Scientist: The target is the CRISPR type III-B/RAMP module-associated protein Cmr5 from Anaerostipes: MENHFVDLNRRRALDSYHVINYLIEYIEESKDLGNPKVQGSIKSKREQLRTICRKLPVLMRDNGFIITFAFLKGKGTSSIEQKIFEQSMKWISFVFSIPKEADNAFTYIINEVSQKEYMMISREIIKYFVWLKRHAEMEISN

The starting minibinder is: DFKMKPFPITKSTTEEDVLRFLYKNMRELRKALRENGVSKETKKEYLSQAYEQSEKVFNEWVKLN

Backbone model:
Amino acid sequence: MENHFVDLNRRRALDSYHVINYLIEYIEESKDLGNPKVQGSIKSKREQLRTICRKLPVLMRDNGFIITFAFLKGKGTSSIEQKIFEQSMKWISFVFSIPKEADNAFTYIINEVSQKEYMMISREIIKYFVWLKRHAEMEISN
Amino acid sequence: DFKMKPFPITKSTTEEDVLRFLYKNMRELRKALRENGVSKETKKEYLSQAYEQSEKVFNEWVKLN
């Protein structure tokens, strides 16, 4: 029982590592990778990913779960922000045993969970976002 | 089969050192897979092997630190 938090931090680090790699693969799987204009767009999207991930922990601390996740979801179906919304909600659903797809899990959290559960979820997502920030800074620094 | 180069981890190895190594390897792998035009299925297999090996490196670092 006491080692559950140590195990969770390791799982958090590894899951967020996979998520950052997924997001980079998503950016890079555009067609025409040999085209210089496409390569410039990929570089720009990688910088956007880095910038967003650097802001996520502060967005949570300043605005809370509802506003932060509504912002991510609201950027549109194909956006990097929407992918971050989906993957982060998948992590939360895993940790808190919510058997729901991302949109339904988000609705459940804002409407159904207790105040204590909401605070626990909020603290967990900040820790997850700190890892996302670290991974993005390491992958995209060059 | 993909095999990651050995990465000696010591008590002085930082979290940033580990992550920099892991991301360098992932960037090189993605580039090689792209340049050789591998199928999506083959790409998924190599990336899965790379993720598994990355996990082992990270876990080894966690045990020492």

Colleague: All structures and outcomes here are computed predictions about the interface, not measurements.

Scientist: In what direction, if any, would the binder mutations Glu55Val + Phe58Ile move binding?

Colleague: Downward, in the prediction. Both original side chains rest against target Leu14. Smaller replacements may cover it poorly, but this candidate has no reliable pose to confirm that.

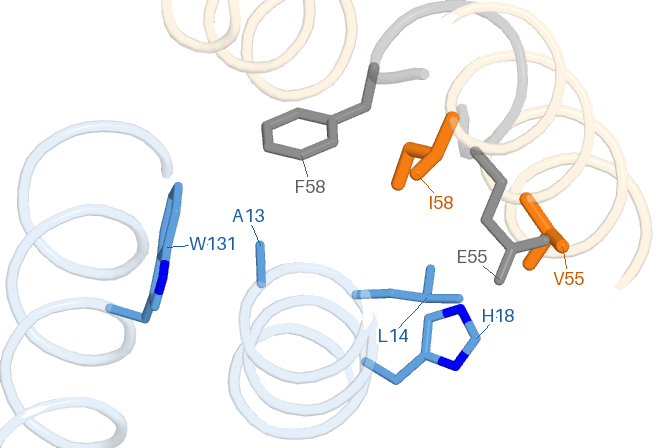
Glu55Val + Phe58Ile near target Leu14 and His18, with old side chains gray, new ones orange and target residues blue. The close-ups each come from a single predicted structure, whose polar contacts are dashed; some don't hold up in repeat predictions, and the text doesn't count them.

Scientist: Tell me what Met26His + Tyr51Ala does to affinity.

Colleague: It lowers predicted affinity. Binder Met26 only grazes the target, while Tyr51 lies against target His18 and Asn21 and hydrogen-bonds to Glu25. Losing that ring may matter, though the new placement is uncertain.

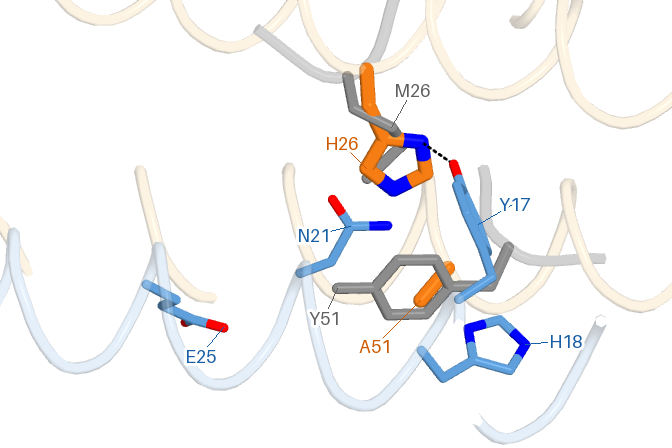
Met26His + Tyr51Ala near target Tyr17, His18, Asn21 and Glu25.

Scientist: What does Leu22Met + Tyr23Phe do to affinity?

Colleague: It raises predicted affinity greatly, making this the template. Binder Met22 keeps contact with target Tyr17 and adds a backbone hydrogen bond to it. Phe23 gives up a hydrogen bond to target His135 but gains Ile20 and Asn21 as neighbors. That pocket may prefer a nonpolar ring, although neither mutation is tested alone.

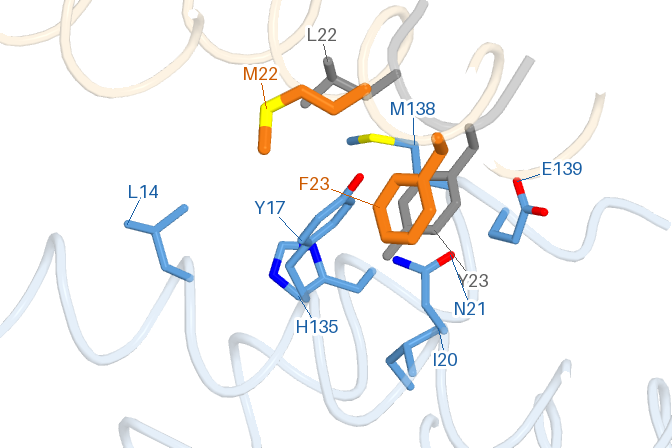
Leu22Met + Tyr23Phe among target Tyr17, Ile20, Asn21 and His135.

Scientist: True or false: Arg34Tyr + Lys40Leu + Val62Glu would cost some binding.

Colleague: True, much predicted binding is lost, and no dependable pose emerges. Tyrosine cannot keep binder Arg34's salt bridge to target Glu28, and Val62's packing against target Arg10 may also suffer.

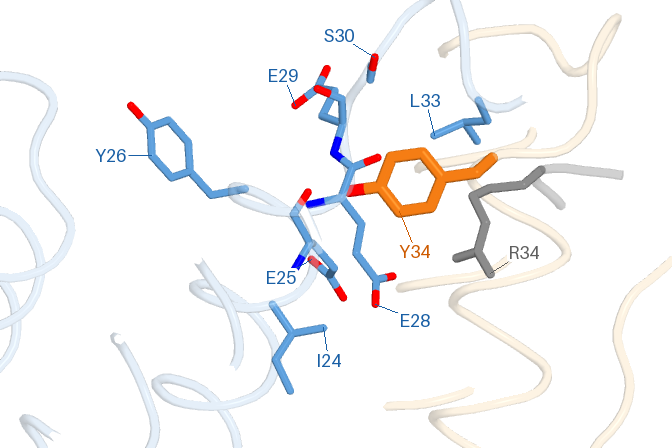
Arg34Tyr overlaid on the template's pose, near target Glu28 and Leu33.

Scientist: Does Leu19Ile + Phe58Arg improve complementarity?

Colleague: No, modelled binding worsens sharply. Binder Leu19 sits against target Trp131, His135 and Met138, and Phe58 against target Arg10, Ala13 and Leu14. The new pose is unresolved, but a positive charge probably suits that second patch poorly.

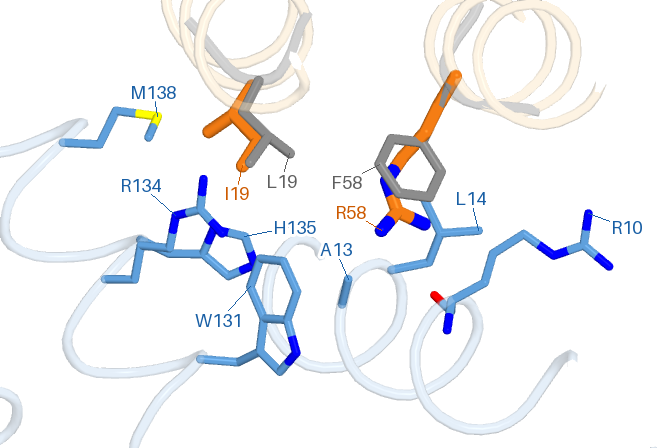
Leu19Ile + Phe58Arg overlaid on the template's pose, near target Arg10, Leu14 and Trp131.

Scientist: Which way, if any, would Lys40Ile + Glu55Leu move binding?

Colleague: Steeply downward, by prediction. Binder Lys40 only brushes target Glu29, whereas Glu55 hydrogen-bonds to target His18. Leucine's side chain cannot make that bond, a plausible cause, though there is no trustworthy pose.

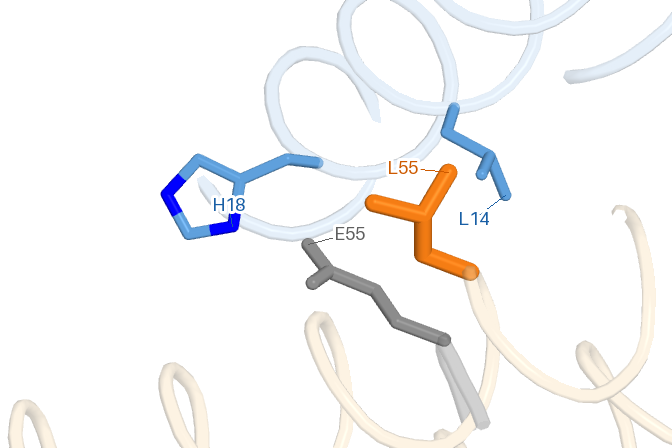
Glu55Leu beside target Leu14 and His18.

Scientist: Tell me how Arg20Thr + Arg30Trp + Ser54Asp + Val62Tyr affects affinity.

Colleague: Computed affinity falls greatly. Binder Trp30 keeps some packing but loses arginine's salt bridges to target Glu28 and Glu139 and its hydrogen bond to Asn21. Thr20 nearly lets go of target Met138. These losses apparently outweigh Tyr62's new hydrogen bond to target Asn9, while Asp54 preserves the bond to target Tyr17.

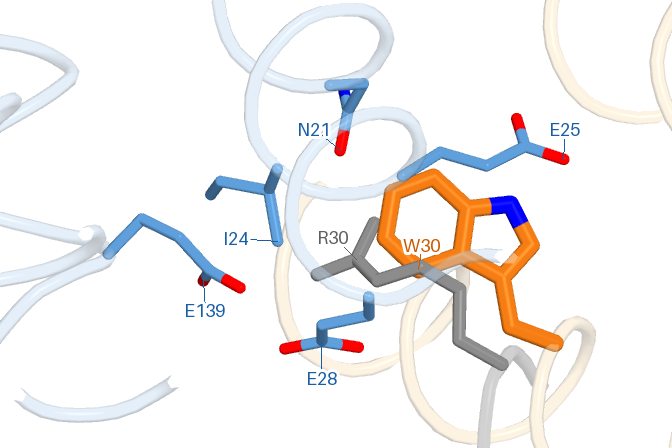
Arg30Trp among target Asn21, Ile24, Glu28 and Glu139.

Scientist: What happens to affinity with Leu19Ile + Arg34Ser + Lys40Asn?

Colleague: It is predicted to drop sharply, with no clear placement. Serine cannot form a salt bridge with target Glu28, and isoleucine, branching nearer the backbone, may fit target Trp131 and Met138 less well.

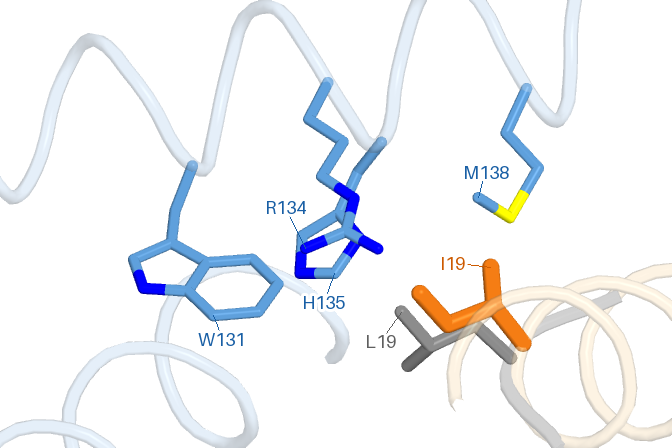
Leu19Ile overlaid on the template's pose, near target Trp131, His135 and Met138.

Scientist: True or false: Glu16Arg + Leu19Val + Lys40His + Phe58Ile would cost binding.

Colleague: True, the predicted loss is large. Binder Glu16 and Lys40 hardly reach the target, so shrinking the hydrophobic side chains at 19 and 58 seems the likelier cause. The pose is too uncertain to tell.

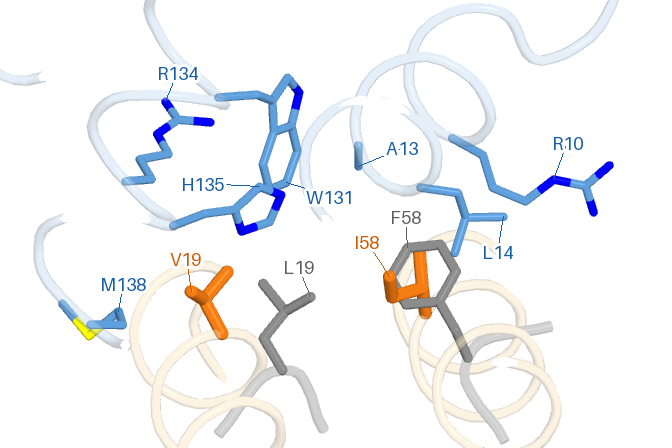
Leu19Val + Phe58Ile near target Leu14, Trp131 and Met138.

Scientist: Does Leu19Phe + Tyr51Lys improve the fit?

Colleague: Yes, predicted binding improves, and this becomes the template. Binder Phe19 retains target Trp131, His135 and Met138 while reaching across to Ala13, Leu14 and Tyr17. Lys51 keeps only target His18, losing the hydrogen bond to Glu25. The broader packing at 19 probably outweighs that sacrifice.

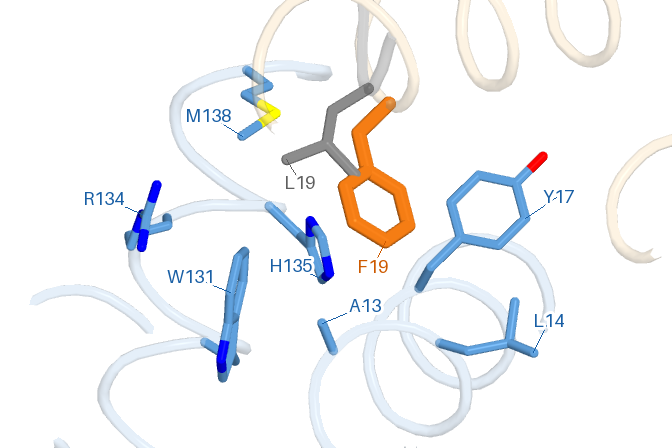
Leu19Phe among target Ala13, Leu14, Tyr17, Trp131 and Met138.

Scientist: In what direction, if any, would Arg27Gln + Lys51Tyr move binding?

Colleague: Predicted binding stays about level, so the template stands. Binder Tyr51 regains its packing and its hydrogen bond to target Glu25, while Gln27 trades a salt bridge with target Glu139 for hydrogen bonds. The effects may cancel, or both may be small.

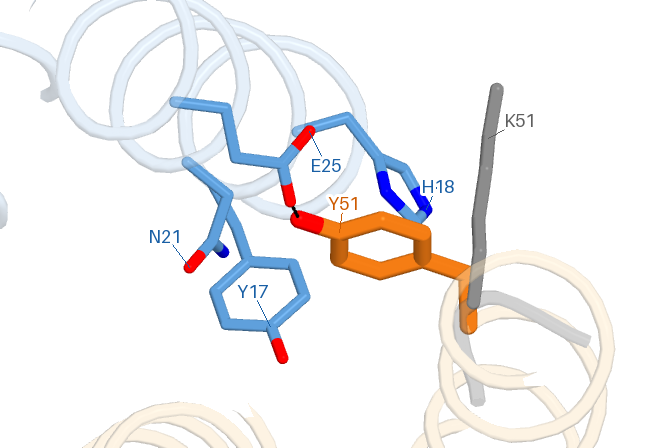
Lys51Tyr beside target Tyr17, His18, Asn21 and Glu25.

Scientist: Tell me what Phe23His + Arg30Lys does to affinity.

Colleague: It lowers expected affinity greatly. Binder His23 hydrogen-bonds to target His135 and Glu139 but loses Ile20 and Asn21. Lys30 pairs with target Glu25, abandoning Asn21, Ile24, Glu28 and Glu139. The new polar contacts seem a poor exchange for nonpolar packing and arginine's broad reach.

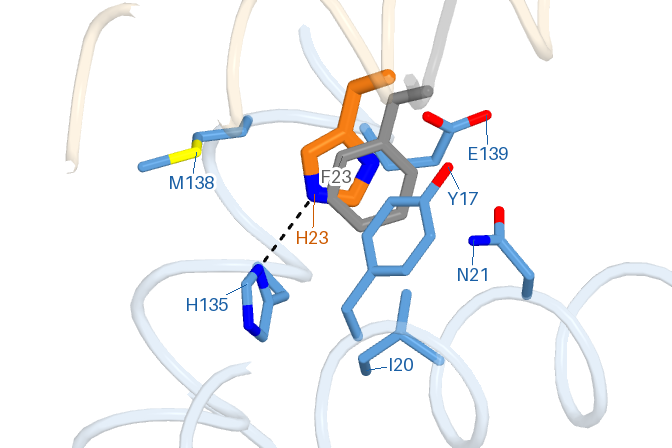
Phe23His among target Ile20, Asn21, His135 and Glu139.

Scientist: What does Phe23Thr + Arg34Tyr do to affinity?

Colleague: It sharply reduces modelled affinity. Binder Thr23 touches only target Met138 and Glu139, probably leaving the pocket underfilled. Position 34 moves from target Leu33 to Gln39, and binder Ser54 loses its hydrogen bond to target Tyr17.

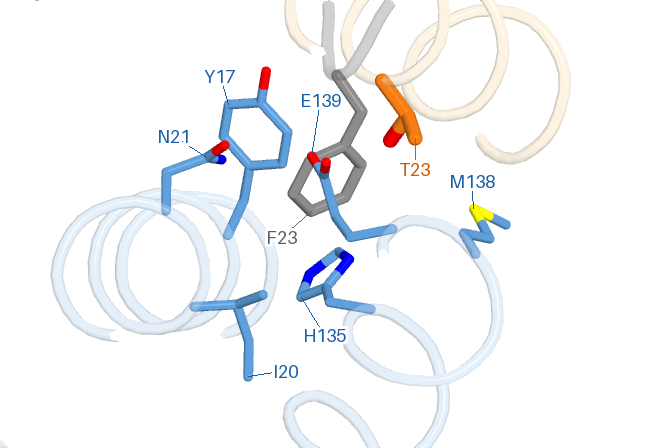
Phe23Thr among target Tyr17, Ile20, Met138 and Glu139.

Scientist: True or false: Asp1Ser + Ala50Gly + Glu55Thr would cost binding.

Colleague: False; this candidate gains predicted binding and becomes the template. Binder Thr55 keeps the hydrogen bond to target His18 with a shorter side chain and less packing. Positions 1 and 50 make no lasting target contact before or after, so the contacts do not explain the gain.

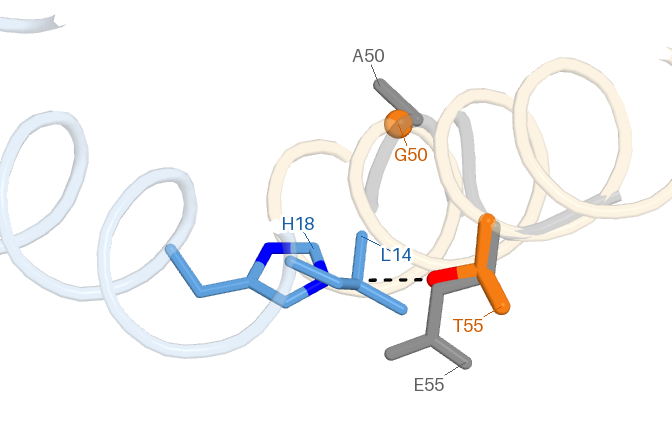
Ala50Gly + Glu55Thr with target Leu14 and His18.

Scientist: Does Met22Leu + Arg34Ala + Lys51Tyr + Asn65His improve complementarity?

Colleague: Yes, computed binding improves, and all four enter the template. Binder Tyr51 again touches target Asn21 and hydrogen-bonds to Glu25. Leu22 stays against target Tyr17 without the backbone hydrogen bond, Ala34 loses the salt bridge to target Glu28, and His65 keeps a backbone bond to target Arg10. Tyrosine may drive the gain, but its earlier return alongside Gln27 brings none.

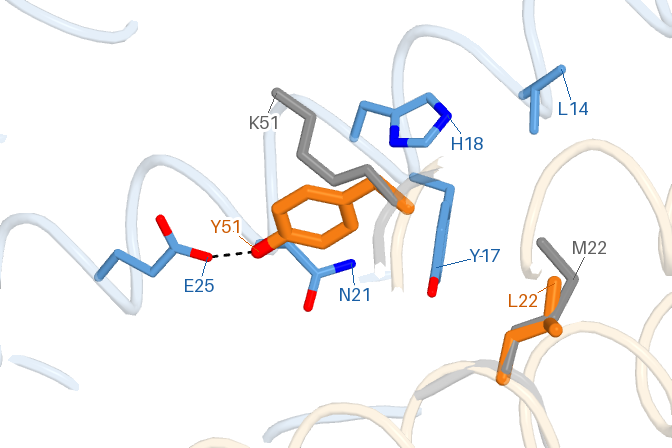
Met22Leu + Lys51Tyr near target Tyr17, His18, Asn21 and Glu25.

Scientist: Which way, if any, would Glu16Trp + Tyr51Glu move binding?

Colleague: Far downward in the prediction, and the binder sits differently. Position 16 leaves target Met138 for Leu8, Arg11, Phe94 and Val95, while Glu51 lands on target Ser114. In the old pose, glutamate would face target Glu25, so repulsion may contribute.

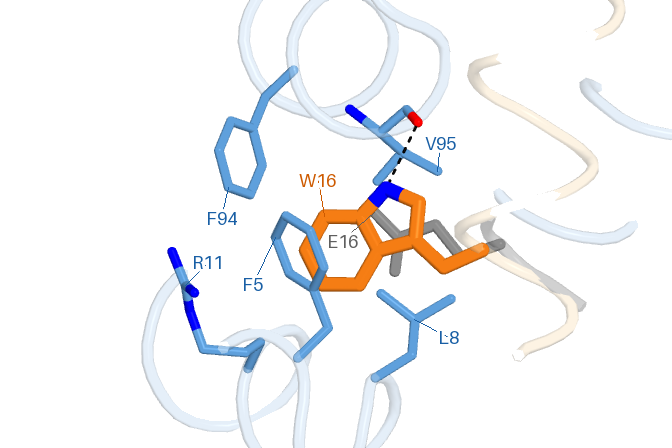
Glu16Trp near target Leu8, Arg11, Phe94 and Val95, with the old binder overlaid on the new pose.

Scientist: Tell me what Leu47Met + His65Arg does to affinity.

Colleague: It lowers predicted affinity. Binder Met47 rests on target Glu25 as leucine does. Arg65 touches target Arg10 but loses the backbone hydrogen bond, and binder Arg30 regains target Glu28 while approaching Arg46. The neighboring positive charges may be unfavorable.

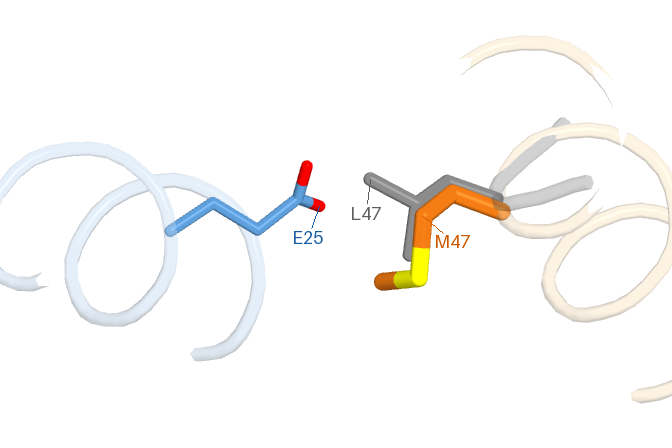
Leu47Met beside target Glu25.

Scientist: Which design is best overall?

Colleague: The last template, predicted to bind far better than the start, carries Asp1Ser + Leu19Phe + Tyr23Phe + Arg34Ala + Ala50Gly + Glu55Thr + Asn65His: SFKMKPFPITKSTTEEDVFRFLFKNMRELRKALAENGVSKETKKEYLSQGYEQSTKVFNEWVKLH

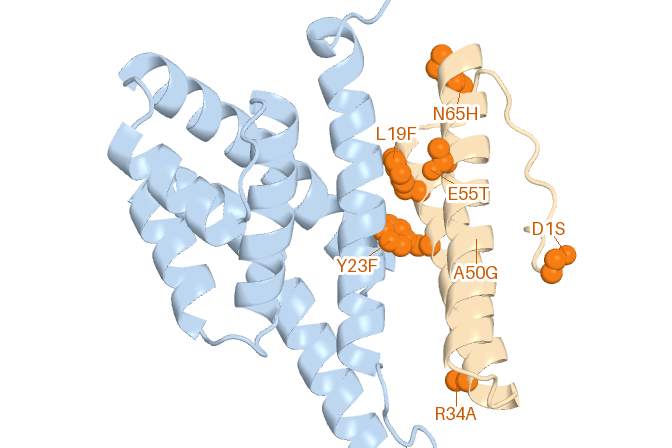
The final complex, with the target pale blue, the binder pale orange and side chains differing from the start as orange spheres.

Scientist: What does this target want from a binder?

Colleague: The predictions favor phenylalanines at binder positions 19 and 23, filling the surface between target Tyr17, His135 and Met138. Beside them, binder Leu22 covers target Tyr17, and Phe58 covers target Arg10 and Leu14.

Around that core they favor specific polar partners: binder Arg30 for target Asn21 and Glu139, Ser54 for target Tyr17, and Thr55 for target His18. Binder Tyr51 suits target Glu25, though lysine is tolerated there.

Since the mutations come in groups, each preference is an inference. The predictions argue against smaller or beta-branched residues at binder positions 19 and 58, histidine or threonine at 23, nonpolar residues at 55, replacing Arg30, and placing like charges beside target Arg10 or Glu25.